The target is the HTH-type transcriptional regulator AdhR from Veillonella: MKIGEFSKLVGLSISTLRYYEDQGFLHIERQNGIRNYHAEDIGFVQFIKRLKDMGMPLANIKRYADLRYAGGHTVRERMRLLQDHYQFIENGIKQLEGYKNNLEDKLELYEKVIGKESRE

The starting design is a 91-residue minibinder: DSKLEKKIRKLFDKLAKAVIKKDIKKALKIVKKLKKIYEKDPKKEQSELIFKGIQAILKLLQKVGDEEDEGWQKVITALAKLFEAVDASQN

The two are predicted to dock like this:
């Protein structure tokens, strides 16, 4: 399928798809000089979008893509890249939970202030 | 078999195009063909996620009403998951 149809299917702009190819995240077949996307490109492009959305550094996304296009023998190294980023996210969740608890403590204090005003 | 693999890849491409065009009749025909192929696959363990994805799309297509955007969004989401399983099985 051509880039216009592919863009609609995956929900990504044409400029984003060109950017992903320029960055080396995607290796897209040319047929008669025109980009020709296949069904397997759908699955991979959406995974690349998720990696970008979850804050994976662009250099690591490119390395993941290089390994994926090199073949199935690279699965363990690709898993290691994902495991490293999983740990980064896990640490971020712990930090955000700490910030949430700090706000809950402050909000609880303000609820007591409002409750005193209501009691007279 | 290379010939069967090429046939399956063409069917997946045609399915994606039919879903883009919201062609329910063509999408159903292609999904049913894919279902028959994967029901006979001797490597069922390797293709189990693919077969489950095919079944999910079939059920969703049978429930899609005309011009129901929510129903087509569910089909597109299921299609994306199917192709992720296909990508993982080949790479």
């Amino acid at each position: 399928m051509k880039i216009g149809e592919f863009s609609k299917l995956v929900g990504l702009s044409i400029s984003t798809l060109r950017y992903y190819e320029d960055q080396g995240f995607l290796h897209i077949e040319r047929q008669n000089g025109i980009r020709n996307y296949h069904a397997e490109d759908i699955g991979f492009v959406q995974f690349i979008k998720r990696l970008k959305d979850m804050g994976m550094p662009l250099a690591n996304i490119k390395r993941y893509a290089d390994l994926r296009y090199a073949g199935g023998h690279t699965v363990r190294e690709r898993m290691r890249l994902l495991q490293d980023h999983y740990q980064f996210i896990e640490n971020g969740i712990k930090q955000l939970e700490g910030y949430k608890n700090n706000l809950e403590d402050k909000l609880e204090l303000y609820e007591k202030v409002i409750g005193k005003e209501s009691r007279e | 078999d290379s010939k069967l693999e090429k046939k399956i890849r063409k069917l997946f491409d045609k399915l994606a195009k039919a879903v883009i065009k919201k062609d329910i009749k063509k999408a159903l025909k292609i999904v049913k063909k894919l279902k028959k192929i994967y029901e006979k696959d001797p490597k069922k363990e390797q293709s189990e996620l693919i077969f489950k994805g095919i079944q999910a799309i079939l059920k969703l297509l049978q429930k899609v009403g005309d011009e129901e955007d929510e129903g087509w969004q569910k089909v597109i989401t299921a299609l994306a998951k199917l192709f992720e399983a296909v990508d993982a099985s080949q790479n």

The site is largely helical. The binder's first helix meets target M1, E5, L9 and H38 to E40, while its fourth helix and tail run along target A39, I42, G43 and Q46 and reach the arginines R50, R68 and R78. All structures and outcomes here are computed predictions, not measurements. Each variant makes one change to the template, the best design so far.

Binder R9 forms a salt bridge with target E40. How does R9Y change binding?

Result: It erodes predicted binding. The variant cannot be placed reliably on the target, plausibly because tyrosine has no positive charge to offer E40.

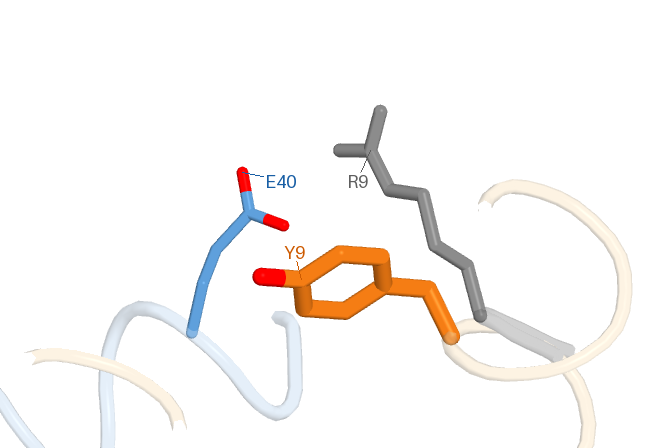
R9Y beside target E40, with the old side chain gray, the new one orange and the target blue. These views use one predicted model apiece and draw its polar contacts as dashes; some don't hold up in repeat predictions, and the text doesn't count them.

Binder D13 rests against target H38 and hydrogen-bonds to both it and the backbone of A39. Does D13E damage binding?

Result: It does; predicted binding suffers, and the binder's placement becomes uncertain. The charge is unchanged, so glutamate's extra carbon may spoil the hydrogen-bond geometry.

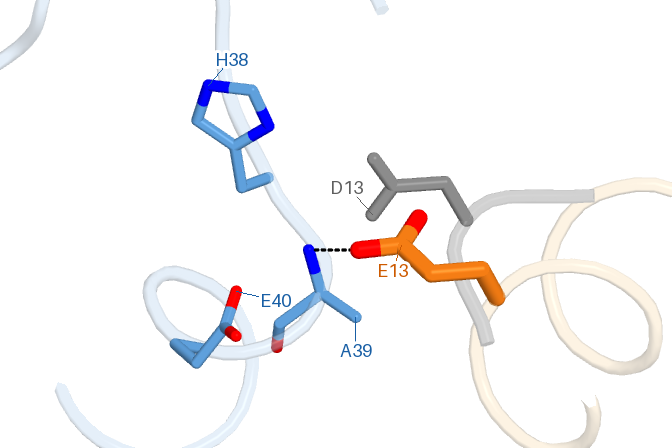
D13E with target H38, A39 and E40.

On the fourth helix, binder F83 lies against target A39 and I42. Is binding up, down or flat after F83I?

Result: Flat, by prediction, so the template keeps F83. Isoleucine touches the same residues plus target E40, and seems to cover this nonpolar patch comparably.

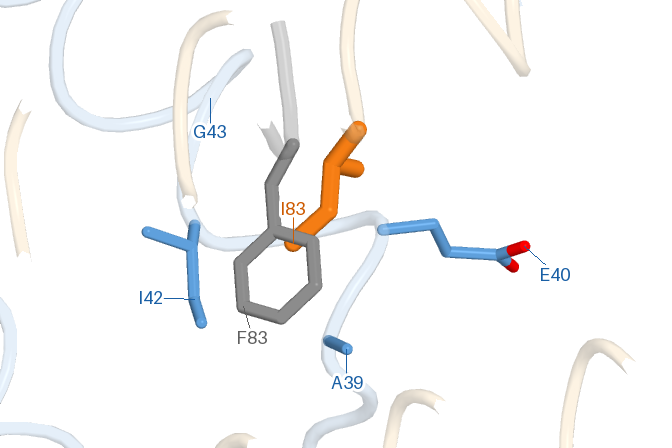
F83I with target A39, E40, I42 and G43.

Binder I20, on the first helix, nestles against target M1, E5 and L9. Would you expect I20K to destabilise the complex?

Result: Yes, the predicted loss is large, and no dependable arrangement emerges. Burying a charge beside the greasy L9 is probably costly.

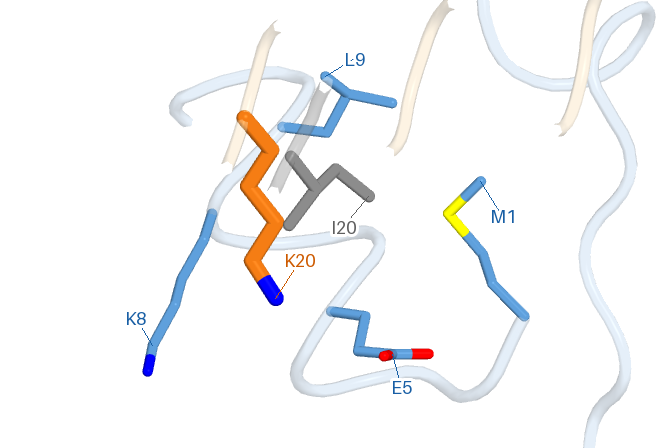
I20K with target M1, E5, K8 and L9.

Binder D87, on the fourth helix, makes a salt bridge with target R68. What does D87E do to binding?

Result: It boosts predicted binding, and E87 joins the template. The bridge holds and the side chain now lies against target G43 and F44, though binder K17 leaves target M1. The extra length probably lets it cover helix surface while still reaching the arginine.

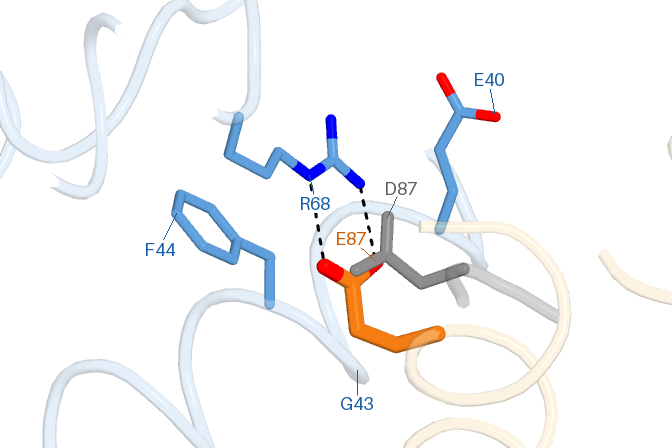
D87E with target E40, G43, F44 and R68.

The binder's last residue, N91, touches target R68 and hydrogen-bonds through its own backbone to R78. Does N91H harm binding?

Result: It doesn't; modelled binding is steady, and N91 stays. Histidine adds a hydrogen bond to R68 while binder I20 loses touch with target M1, with no clear net benefit.

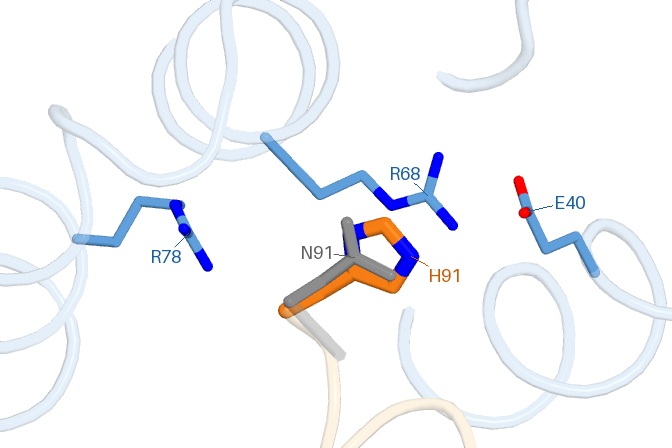
N91H with target E40, R68 and R78.

In the template, binder I20 still contacts target M1, E5 and L9. Up, down or flat: where does I20V take binding?

Result: Up, as computed, and V20 is carried forward. Valine keeps E5 and L9 but gives up M1, and binder K17 gains a salt bridge with E5. A smaller nonpolar side chain may leave room for that pair to form.

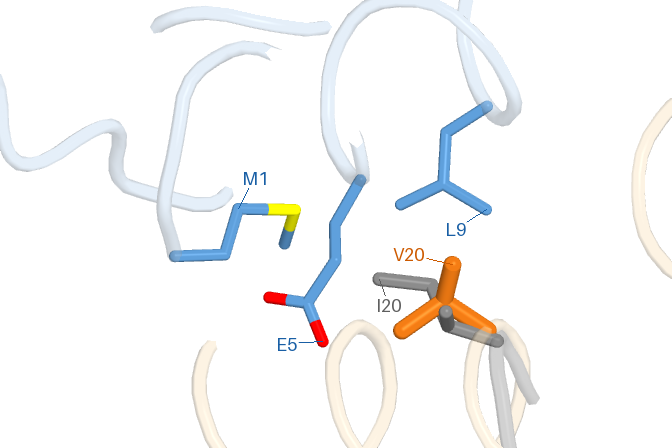
I20V with target M1, E5 and L9.

Binder A80, on the fourth helix, touches target Q46. Should A80Q destabilise the complex?

Result: No, the complex is predicted to be more stable, and Q80 enters the template. Glutamine stays against Q46 and hydrogen-bonds to the backbone of target L9. That bond, impossible for alanine's side chain, likely explains the gain.

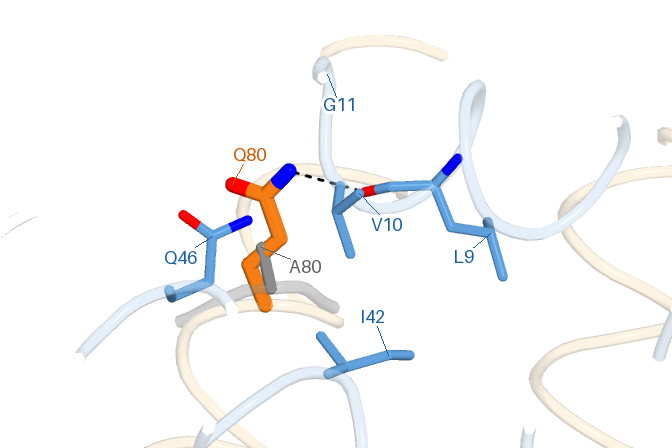
A80Q with target L9, V10, G11, I42 and Q46.

Binder N91 retains its contact with target R68 and its backbone bond to R78. How does N91H affect binding now that V20 and Q80 are present?

Result: It leaves predicted binding about as is, and is not adopted. Histidine simply reproduces both contacts.

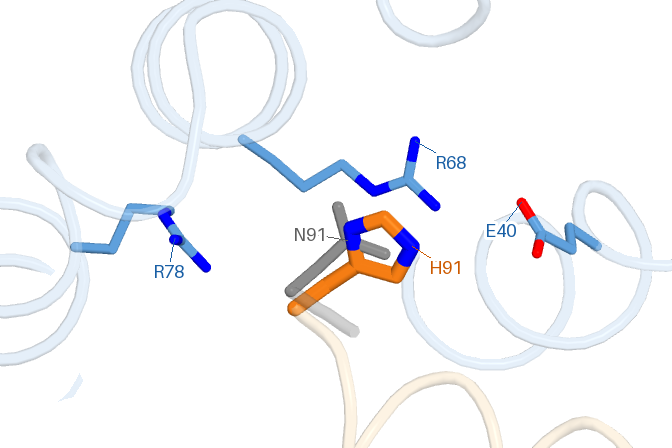
N91H on the updated template, with target E40, R68 and R78.

Binder V20 now sits against target E5, K8 and L9. Does V20N hurt binding?

Result: It does; computed binding weakens. Asparagine keeps only L9, and binder K17 trades its contact and salt bridge with target E5 for a touch on M1. Though similar in size to valine, a polar amide seems a poorer match for this surface.

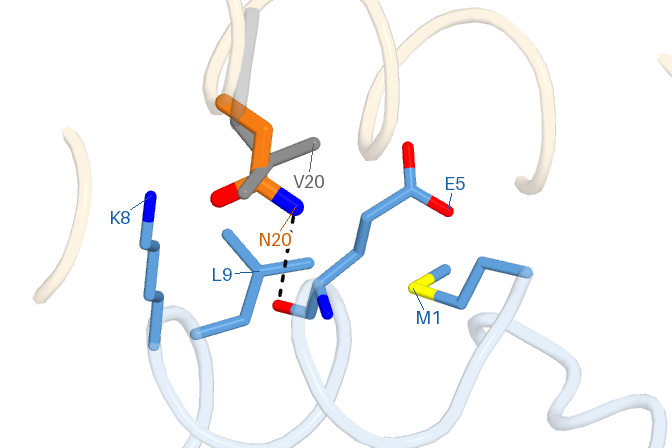
V20N with target M1, E5, K8 and L9.

Binder F83 covers target A39 and I42. Does binding go up, go down or stay flat with F83M?

Result: Sharply down in the prediction, with no trustworthy placement. Methionine is nonpolar like the tolerated isoleucine, so its flexible, unbranched shape may be the problem.

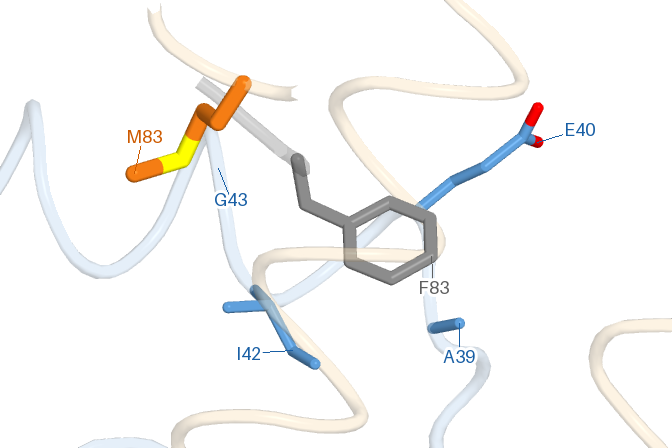
F83M laid onto the template's pose, with target A39, E40, I42 and G43.

Binder G71, in the fourth helix, has no lasting contact with the target. Would you expect G71A to destabilise the complex?

Result: Yes, predicted stability falls a long way. Alanine makes no lasting contact either, so the interface offers no explanation. The binder's own fold may need glycine here.

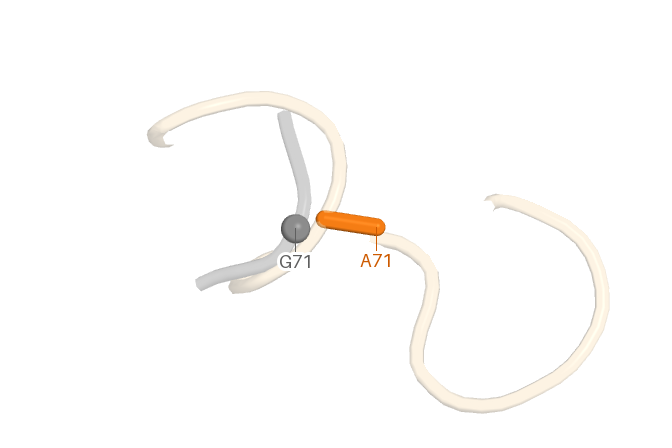
G71A, with no target residue near enough to draw.

Binder N91 meets target R68 and bonds through its backbone to R78. What does N91A do to binding?

Result: Predicted binding is much the same, and the template is unchanged. The R68 contact goes but the R78 bond survives, suggesting that the side chain matters little here.

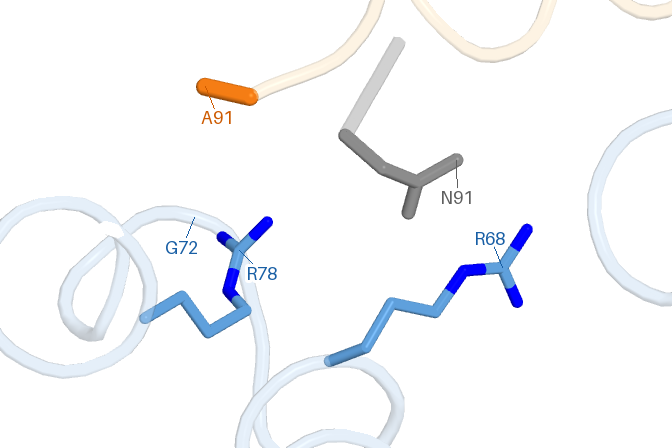
N91A with target R68, G72 and R78.

Binder V86, on the fourth helix, only grazes target E40. Does V86S damage binding?

Result: It does; predicted binding suffers badly, and the docking is unreliable. So light a contact hardly accounts for that. Valine may instead support the binder's core in a way that small, polar serine cannot.

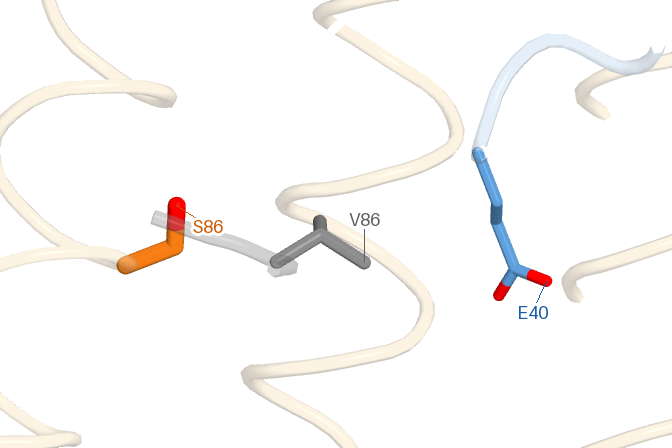
V86S laid onto the template's pose, with target E40.

Binder K21, on the first helix, just brushes target E5. Up, down or flat after K21Y?

Result: Predicted binding is far down, and no clear bound arrangement appears. The faint contact leaves the cause open, though lost positive charge near E5 or the ring's bulk could contribute.

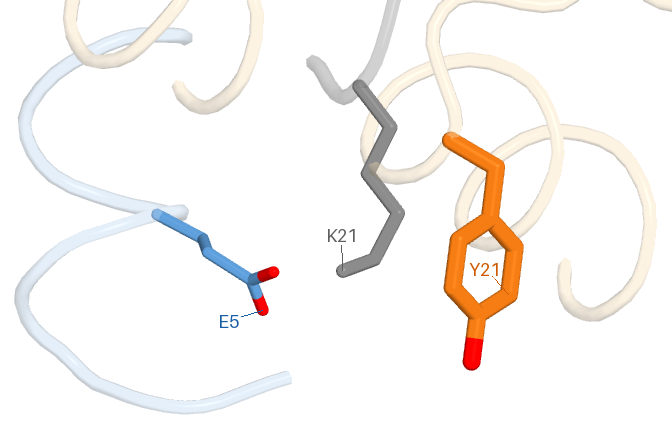
K21Y laid onto the template's pose, with target E5.

Binder Q80 leans on target Q46 and hydrogen-bonds to the backbone of L9. Is Q80E likely to destabilise the complex?

Result: Yes, the modelled complex is less stable. Glutamate hydrogen-bonds to Q46 but loses L9, and binder V20 slips off target K8. Glutamine's amide can donate a hydrogen bond to a backbone carbonyl while a carboxylate cannot, which probably makes the difference.

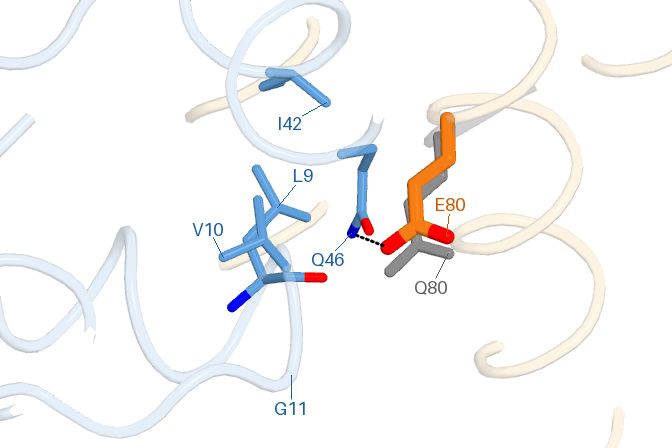
Q80E with target L9, V10, G11, I42 and Q46.

The ring of binder F83 rests on target A39 and I42. How does F83Y change binding?

Result: It erodes predicted binding. Tyrosine keeps both contacts, but binder L79 shifts from target L9 to I42. Accommodating the hydroxyl may disturb the neighbouring packing.

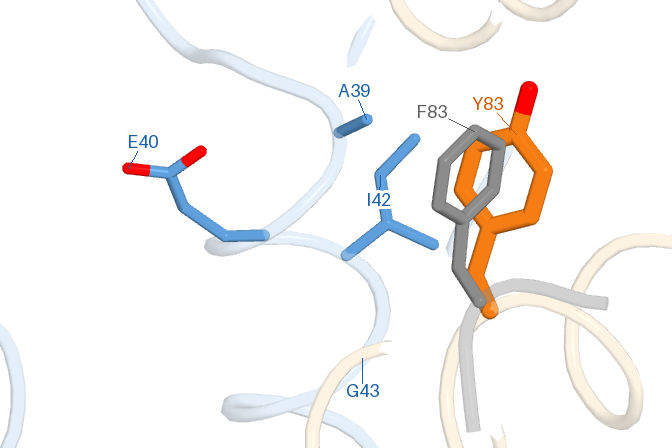
F83Y with target A39, E40, I42 and G43.

The template still sets F83 against target A39 and I42. Does F83D impair binding?

Result: It does; computed binding drops steeply, and the binder has no reliable position. Short, charged aspartate probably leaves the nonpolar patch uncovered and may be repelled by target E40.

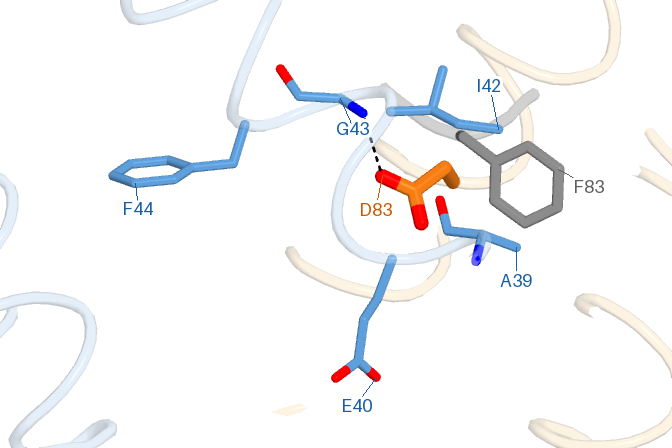
F83D with target A39, E40, I42, G43 and F44.

The best design carries D87E, I20V and A80Q, and is predicted to bind far better than the start, with a confidently modelled interface: DSKLEKKIRKLFDKLAKAVVKKDIKKALKIVKKLKKIYEKDPKKEQSELIFKGIQAILKLLQKVGDEEDEGWQKVITALQKLFEAVEASQN

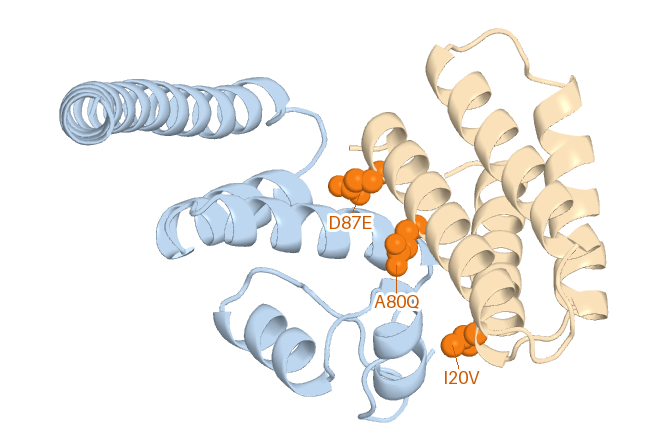
The final complex, with the target pale blue, the binder pale orange and the side chains that differ from the start as orange spheres.

Against AdhR, the predictions favor two helices with closely fitted side chains. On the first, they favor R9 to pair with target E40, a short acid at 13 to bond with target H38 and A39, and a compact nonpolar valine at 20 against target L9, alongside a salt bridge from binder K17 to target E5.

On the fourth, they favor glutamine at 80 to reach the backbone of target L9, phenylalanine or isoleucine at 83 over target A39 and I42, and glutamate at 87 to span target G43, F44 and R68. Binder E84 pairs with target R50, though no variant tests it, and position 91 accepts asparagine, histidine or alanine.

The predictions argue against polar or charged residues at 20, a longer acid at 13, an acid at 80, tyrosine at 9 or 21, and methionine, tyrosine or aspartate at 83. They also favor keeping binder G71 and V86, even though these make little or no contact with the target.